Researcher: The target is a DUF2642 domain-containing protein from Beijerinckiaceae, possibly just one domain of it: MSDKDAVMKGLLEKLVSKAKNAHRDTKITTIAGATQIISGHSVQDQEIDIGEVSISWTDGTRTFLIPYSSIDHILMV

The starting binder is an antibody Fv: VH: QVQLVQSGAEVKKPGASVKVSCKAFGYTFTSYPMHWVRQAPGQGLEWVGWINPKNGRTRYAQKFQGRVTMTRDTSISTAYMELSRLRSDDTAVYYCARDFHEEDDKSDSWGQGTMVTVSS VL: DIQMTQSPSSVSASVGDRVTIACQASQYIILELNWYQQRPGKAPQLLIYAADNLLSGVPSRFSGSGSGTDFTLTINSLQPEDFATYYCQQKYKTPLTFGGGTKLEIK

Predicted complex (target, then binder):
């Protein structure tokens, strides 16, 4: 785990928690320009795992995994 | 301001069912999940489940699965919790609580509680 | 289910004291921990969400800290109105479980 990975992990932990309490989504934009949404709706069980080098979650049918090295920026939307 | 008003106290015999209502005021009822939490006399808080009032989807603690049903009537901004096959250890105050939303207000909102007593 | 272990179960302290209440989750919950205050005969009231965010209107003598599995509520300069029971709650994964509570008695 790099220092940049540790920083991104902490930022995701804070933002995901804040977004859920605000009933807002977390938007992750990759360096390649793709976007993914983590729902802020607390009744959805997304199995969010903010790991050492990547974040993963599920929408009930698909599993998403994004390495921190692929993330350009994160937003609460 | 947000207000949740619950139905009155109930006394039930073992094996019966109870349905507690929670009427919401002061906000858009369908925009926020509604929690149900109970507290037995002298005991701590226990989450029963929650309902998404927009679509009616629910999630229950496993302990209550099969005995609890949460519903709502969006036309009157009211949530309901029904607990069946009551037993004495279901004696508790039952609270409804709106899910917290930091941007809409500066506090969460809980109902006043409904005492349900199960005795023979 | 995620078990929340809260300690101590009760504490007796004087006005002006600093009181610390601990809460431990049985698994990693990131920052998804709330603290509630419940006065006798009243519904619980949220004090702190996401480990360290104080609700508006909550006195600044209350603070929260921690992440992962170990969390702390601190009351600096205890006041008579702080007599209550305090609960932690994880909001990471359903069922949303509470700690066993800490009864704070002012003496």
């Amino acid at each position: 785990m790099s220092d940049k990975d540790a920083v991104m992990k902490g930022l995701l932990e804070k933002l995901v928690s804040k977004a859920k309490n605000a009933h807002r989504d977390t938007k992750i934009t990759t360096i390649a320009g793709a976007t993914q949404i983590i729902s802020g709706h607390s009744v959805q069980d997304q199995e969010i795992d903010i790991g050492e080098v990547s974040i993963s979650w599920t929408d009930g049918t698909r599993t998403f995994l994004i390495p921190y090295s692929s993330i350009d920026h994160i937003l609460m939307v | 301001q947000v207000q949740l008003v619950q139905s009155g106290a109930e006394v039930k015999k073992p094996g019966a069912s109870v349905k507690v209502s929670c009427k919401a005021f002061g906000y858009t009822f369908t925009s926020y999940p509604m929690h149900w939490v109970r507290q037995a006399p002298g005991q701590g808080l226990e989450w029963v489940g929650w309902i998404n009032p927009k679509n009616g989807r629910t999630r229950y603690a496993q302990k209550f699965q099969g005995r609890v049903t949460m519903t709502r009537d969006t036309s009157i901004s009211t949530a309901y919790m029904e607990l069946s096959r009551l037993r004495s250890d279901d004696t508790a105050v039952y609270y409804c609580a709106r899910d917290f939303h930091e941007e809409d207000d500066k506090s969460d909102s809980w109902g006043q509680g409904t005492m349900v007593t199960v005795s023979s | 289910d995620i078990q929340m272990t809260q300690s101590p179960s009760s504490v007796s302290a004087s006005v002006g004291d600093r009181v610390t209440i601990a809460c431990q989750a049985s698994q990693y919950i990131i920052l998804e921990l709330n603290w509630y205050q419940q006065r006798p005969g009243k519904a619980p009231q949220l004090l702190i969400y996401a480990a360290d965010n104080l609700l508006s209107g909550v006195p600044s003598r209350f603070s929260g800290s921690g992440s992962g599995t170990d969390f702390t509520l601190t009351i600096n300069s205890l006041q008579p109105e702080d007599f209550a029971t305090y609960y932690c709650q994880q909001k990471y994964k359903t069922p949303l479980t509470f700690g066993g509570g800490t009864k704070l008695e002012i003496k």

Where does it sit?

Modeller: Against a target helix carrying Glu13, Lys14, Ser17, Lys18 and Asn21, the following His23–Arg24 loop, and a loop and strand spanning Ser42 to Ile50. Binder residues take H: or L: for heavy or light chain, target residues take no prefix, and numbering is sequential along each chain. All structures and outcomes here are computed, not measured.

Researcher: With the start as our reference, what's the effect of L:E32Q and L:Y92F on binding?

Modeller: Neutral, as predicted, so the reference stays. L:Gln32 rests against Ser17 and Lys20 but loses the glutamate's hydrogen bond to Ser17. Lacking a hydroxyl, L:Phe92 gives up the bond to the Ile48 backbone. A new hydrogen bond from L:Thr94 to Asp45 may partly compensate.

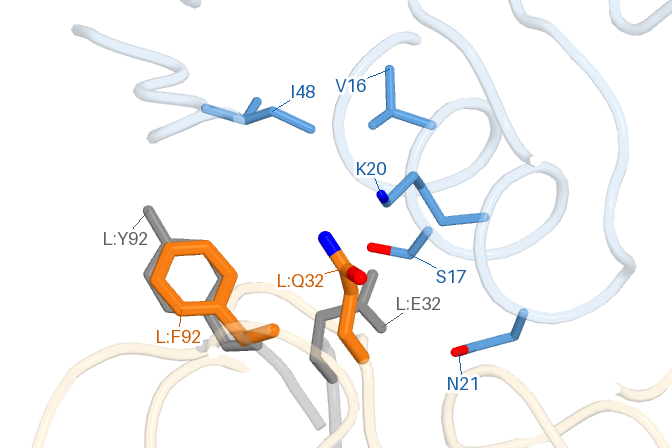
L:E32Q and L:Y92F near Ser17, Lys20 and Ile48, with old side chains gray, new ones orange and target residues blue. Dashes in these pictures mark polar contacts in a single prediction; some don't hold up in repeat predictions, and the text doesn't count them.

Researcher: Evaluate H:P33N with L:Y28F: better binder, worse binder, or equivalent?

Modeller: A worse binder, by prediction. In the reference, H:Pro33 lies against Val43 and L:Tyr28 hydrogen-bonds to Glu13. The variant has no reliable placement, but making a nonpolar contact polar and removing the tyrosine hydroxyl could each contribute.

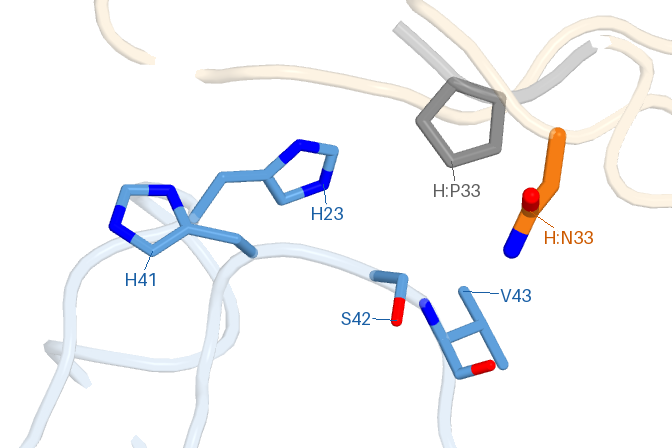
H:P33N with His23, Ser42 and Val43.

Researcher: Say we engineer in H:D99Q, H:E102W and H:E103N. Gain, loss, or no real change?

Modeller: A predicted loss. H:Asp99 hydrogen-bonds to His23 and Ser42, while H:Glu102 and H:Glu103 form salt bridges with Lys18 and Arg24. The new contacts are uncertain, but stripping these acids from CDR-H3 probably spoils its match to a positive patch.

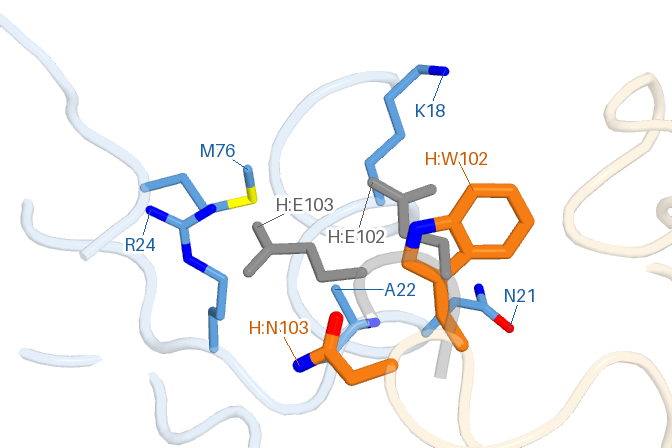
H:E102W and H:E103N with Lys18, Asn21 and Arg24.

Researcher: I'm deciding whether to order the variant with H:W50Y, H:F100T and L:I30E. Does it bind better or worse than the reference?

Modeller: Worse; predicted binding drops, and no dependable pose emerges. H:Trp50 covers Ser42 and Val43, and H:Phe100 meets Asn21, so smaller residues may leave gaps. L:Ile30 touches Glu13 and Ile50, where a glutamate would likely face both a like charge and a nonpolar surface.

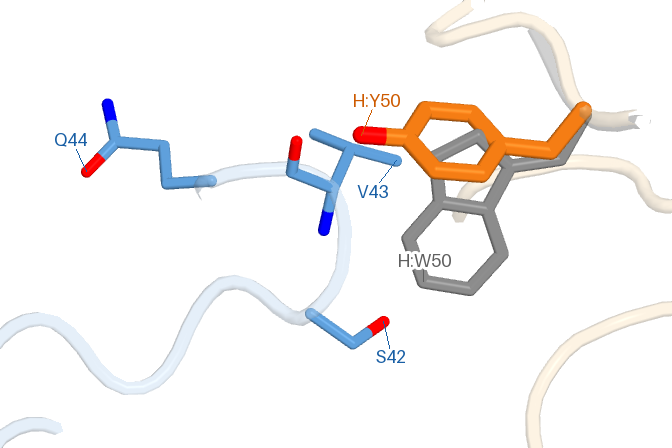
H:W50Y, overlaid on the reference pose, with Ser42, Val43 and Gln44.

Researcher: How do L:Y28A and L:A50K affect binding?

Modeller: Negatively, in the model, with the pose unresolved. Alanine cannot reproduce the hydrogen bond from L:Tyr28 to Glu13. L:Ala50 only grazes Ser17 and Asn21, and a lysine there might crowd the helix or repel nearby Lys18.

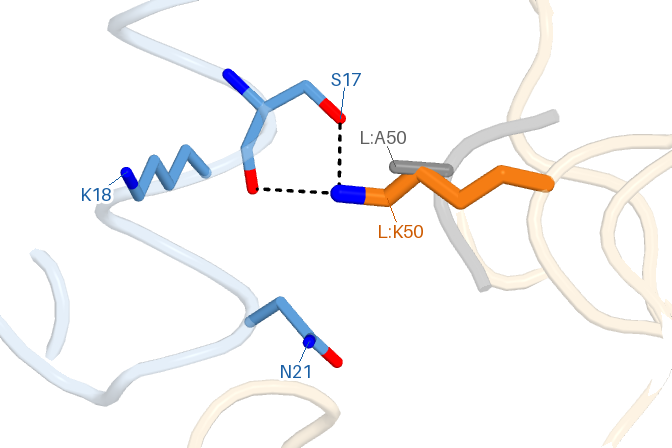
L:A50K with Ser17, Lys18 and Asn21.

Researcher: Is a binder with H:F100Y, L:I30K and L:E32D better, worse, or equivalent?

Modeller: Predicted to be worse. Without a trustworthy pose, the reasons are tentative. Lysine may suit Ile50 less than L:Ile30 does, aspartate may misplace the hydrogen bond that L:Glu32 makes to Ser17, and H:Tyr100 adds a hydroxyl to a ring that sits against Asn21.

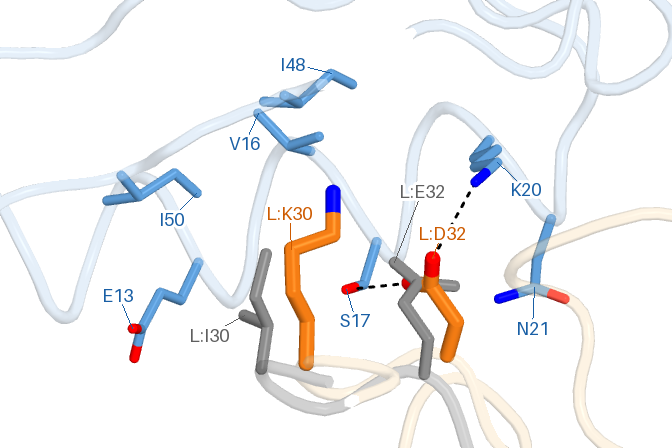
L:E32D and L:I30K with Glu13, Ser17, Lys20 and Ile50.

Researcher: Suppose we introduce L:L31I and L:E32I. Gain, loss, or no real change?

Modeller: A computed loss, with no clear docking. L:Leu31 lies along Glu13 and Lys14, and L:Glu32 bonds to Ser17. Isoleucine's side chain cannot hydrogen-bond, and its branching close to the backbone may fit poorly against the helix.

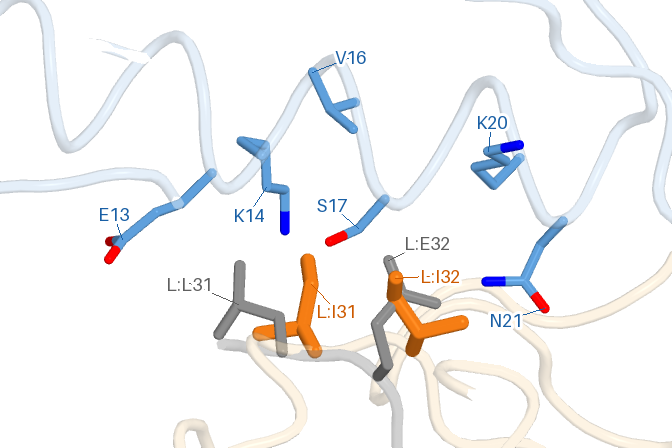
L:L31I and L:E32I with Glu13, Lys14 and Ser17.

Researcher: If I order L:I30V with L:K93Q, should I expect better or worse binding?

Modeller: Worse; modelled binding falls, so the start remains the reference. Valine shortens the side chain that reaches Glu13 and Ile50, perhaps loosening the fit. L:Lys93 has no consistent target contact and the variant's placement is uncertain, so the contacts explain little.

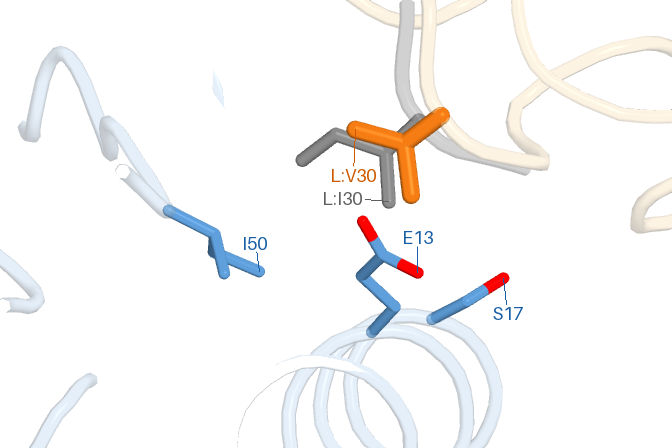
L:I30V with Glu13, Ser17 and Ile50.

Researcher: What's the effect of H:H101N and L:L31M?

Modeller: Positive, by prediction, and this becomes the reference. Where H:His101 simply leans on His23, H:Asn101 hydrogen-bonds to it and also touches Ala22. Flexible L:Met31 keeps leucine's contacts with Glu13 and Lys14. Elsewhere, L:Tyr28 bonds to the Ile50 backbone, L:Ile30 reaches Ile48 and L:Thr94 bonds to Asp45, while heavy-chain contacts with Ser42 go. Either substitution could drive the improvement.

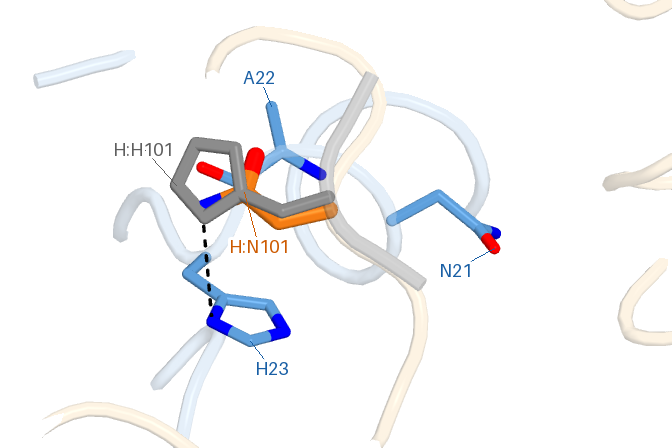
H:H101N with Asn21, Ala22 and His23.

Researcher: Evaluate H:S31D with L:D52E against that reference: better, worse, or equivalent?

Modeller: Equivalent in predicted binding, so neither is kept. H:Asp31, like the serine, only brushes the target. L:Glu52 preserves the salt bridge to Lys14, suggesting that either acid serves. H:Trp50 regains Ser42, but L:Met31 loses its helix packing and L:Tyr28 its bond to Ile50.

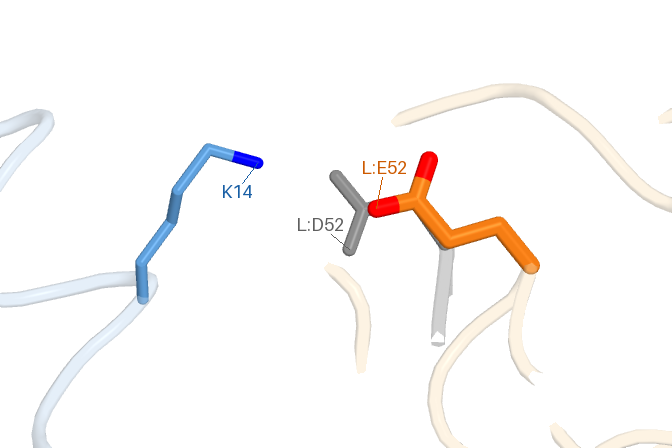
L:D52E with Lys14.

Researcher: Say we build in H:N52D, L:E32N and L:K91N. Gain, loss, or no real change?

Modeller: A predicted gain, and all three carry forward. L:Asn32 keeps the Ser17 hydrogen bond but gives up the salt bridge to Lys20 that the glutamate makes in the reference. L:Asn91 settles against Lys20, which the lysine hardly reaches. Removing that positive charge may relieve repulsion and make the acid dispensable. H:Asp52 stays marginal beside Val43.

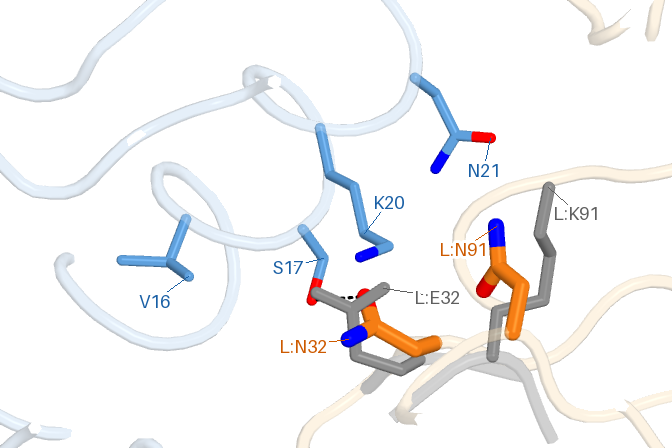
L:E32N and L:K91N with Ser17, Lys20 and Asn21.

Researcher: I'm considering ordering L:M31W with L:Y49N. Better or worse than the reference?

Modeller: Far worse; predicted binding drops sharply, leaving no credible pose. L:Met31 fits along Glu13 and Lys14, with its backbone now bonded to Ser17, and a rigid indole may not fit there. Asparagine also removes the ring that framework residue L:Tyr49 lays against Asn21.

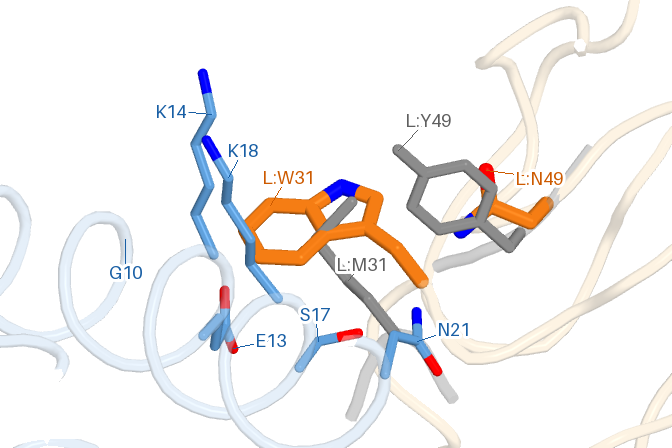
L:M31W and L:Y49N with Glu13, Lys14, Ser17 and Asn21.

Researcher: What effect do L:I30Y and L:A50Y have?

Modeller: Negative, as computed. L:Ile30 nestles among Glu13, Ile48 and Ile50, whereas L:Tyr30 merely skims Asp49. L:Tyr50 touches Ser17, as the alanine does. New hydrogen bonds appear elsewhere, but they seem not to repay the lost packing and the broken bond between L:Tyr28 and Glu13.

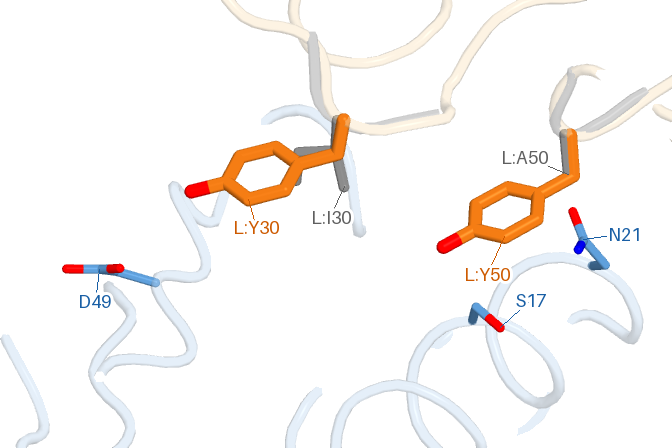
L:I30Y and L:A50Y with Ser17, Asn21 and Asp49, the old binder overlaid on the new pose.

Researcher: Evaluate H:D99E, H:D108Y and L:N32Q: better binder, worse binder, or equivalent?

Modeller: A better binder in the model, and the new reference. The longer L:Gln32 trades the Ser17 hydrogen bond for one to Asn21 and lies against Ser17 and Lys20. H:Glu99 holds His23 but drops Ser42, and H:Asn101 regains a bond to His23. Neither H:Asp108 nor H:Tyr108 makes steady contact. Glutamine's reach may help, but it also appears in the neutral first round, so it cannot take sole credit.

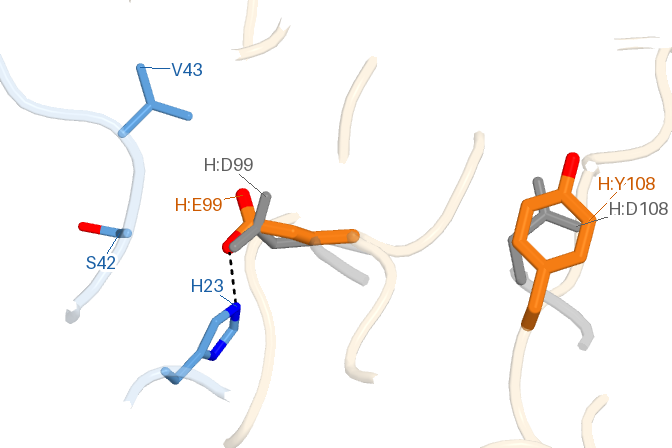
H:D99E and H:D108Y with His23, Ser42 and Val43.

Researcher: Suppose we add H:E102Q and L:I30W. Gain, loss, or no real change?

Modeller: A large predicted loss. H:Gln102 keeps the backbone hydrogen bond with Asn21 but forfeits the Lys18 salt bridge. L:Trp30 touches more than isoleucine does, adding Val16 and Ile50, yet L:Tyr28 loses its bond to Ile50 and L:Met31 its contact with Glu13. The missing charge, displaced neighbours or both may be responsible.

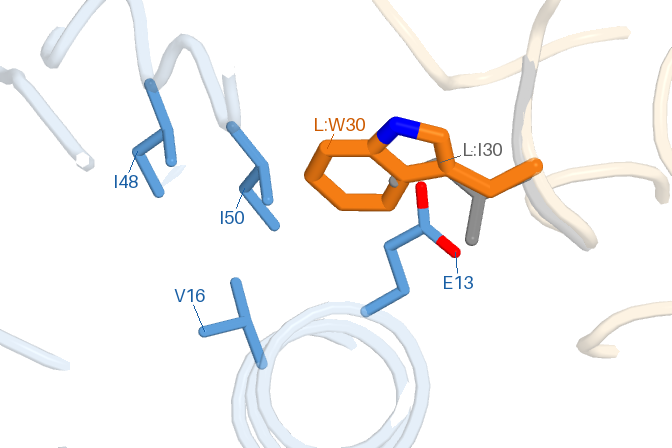
L:I30W with Glu13, Val16, Ile48 and Ile50, the old binder overlaid on the new pose.

Researcher: I'm weighing an order for H:R57D with H:D105E. Does it bind better or worse?

Modeller: Better; predicted binding improves, and both are kept. Neither position touches the target steadily before or after, and H:Asn101 loses its packing against His23, so the contacts don't explain this result.

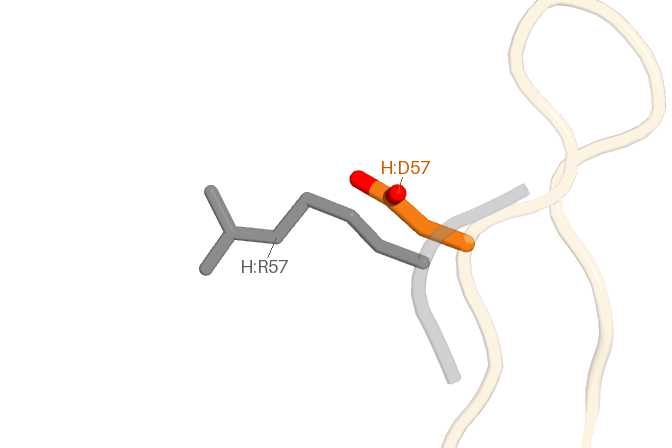
H:R57D, with no target residue close enough to draw.

Researcher: Which design is best overall?

Modeller: That one, predicted to bind far better than the start, with a confidently modelled interface. It carries H:N52D, H:R57D, H:D99E, H:H101N, H:D105E, H:D108Y, L:L31M, L:E32Q and L:K91N.

Its sequence is: VH: QVQLVQSGAEVKKPGASVKVSCKAFGYTFTSYPMHWVRQAPGQGLEWVGWIDPKNGDTRYAQKFQGRVTMTRDTSISTAYMELSRLRSDDTAVYYCAREFNEEDEKSYSWGQGTMVTVSS VL: DIQMTQSPSSVSASVGDRVTIACQASQYIIMQLNWYQQRPGKAPQLLIYAADNLLSGVPSRFSGSGSGTDFTLTINSLQPEDFATYYCQQNYKTPLTFGGGTKLEIK

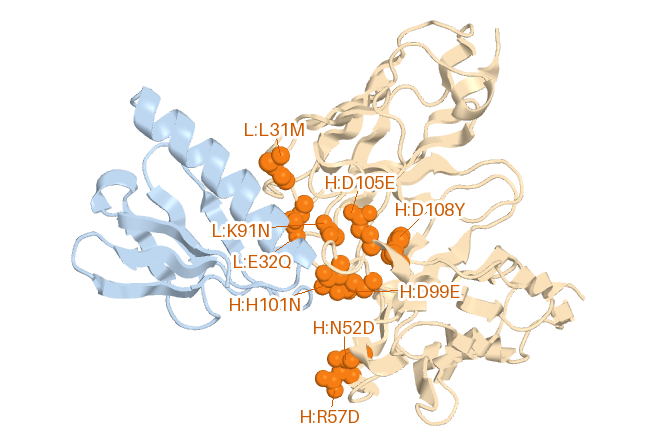
The final complex, with the target pale blue, the binder pale orange and side chains that differ from the start as orange spheres.

Researcher: What does this target want from a binder?

Modeller: The predictions favor matched charges: H:Glu102, H:Glu103 and L:Asp52 facing Lys18, Arg24 and Lys14, and H:Arg59 and L:Lys93 facing Asp45 and Glu47. They favor hydrogen-bonding side chains near the helix's end, with L:Gln32 and L:Asn91 at Asn21, H:Asn101 at the Ala22 backbone, and H:Glu99 at His23 and Ser42. Medium-sized nonpolar residues suit the helix flank, with L:Ile30 between Glu13 and Ile48 and L:Met31 along Glu13 and Lys14. L:Tyr28 and L:Tyr92 bond to the strand's backbone, and H:Trp50 covers Val43.

They disfavor neutralizing the CDR-H3 acids, replacing L:Ile30 or L:Tyr28, and putting bulky residues in place of L:Met31 or L:Ala50. Every round combines substitutions, so each of these preferences remains an inference.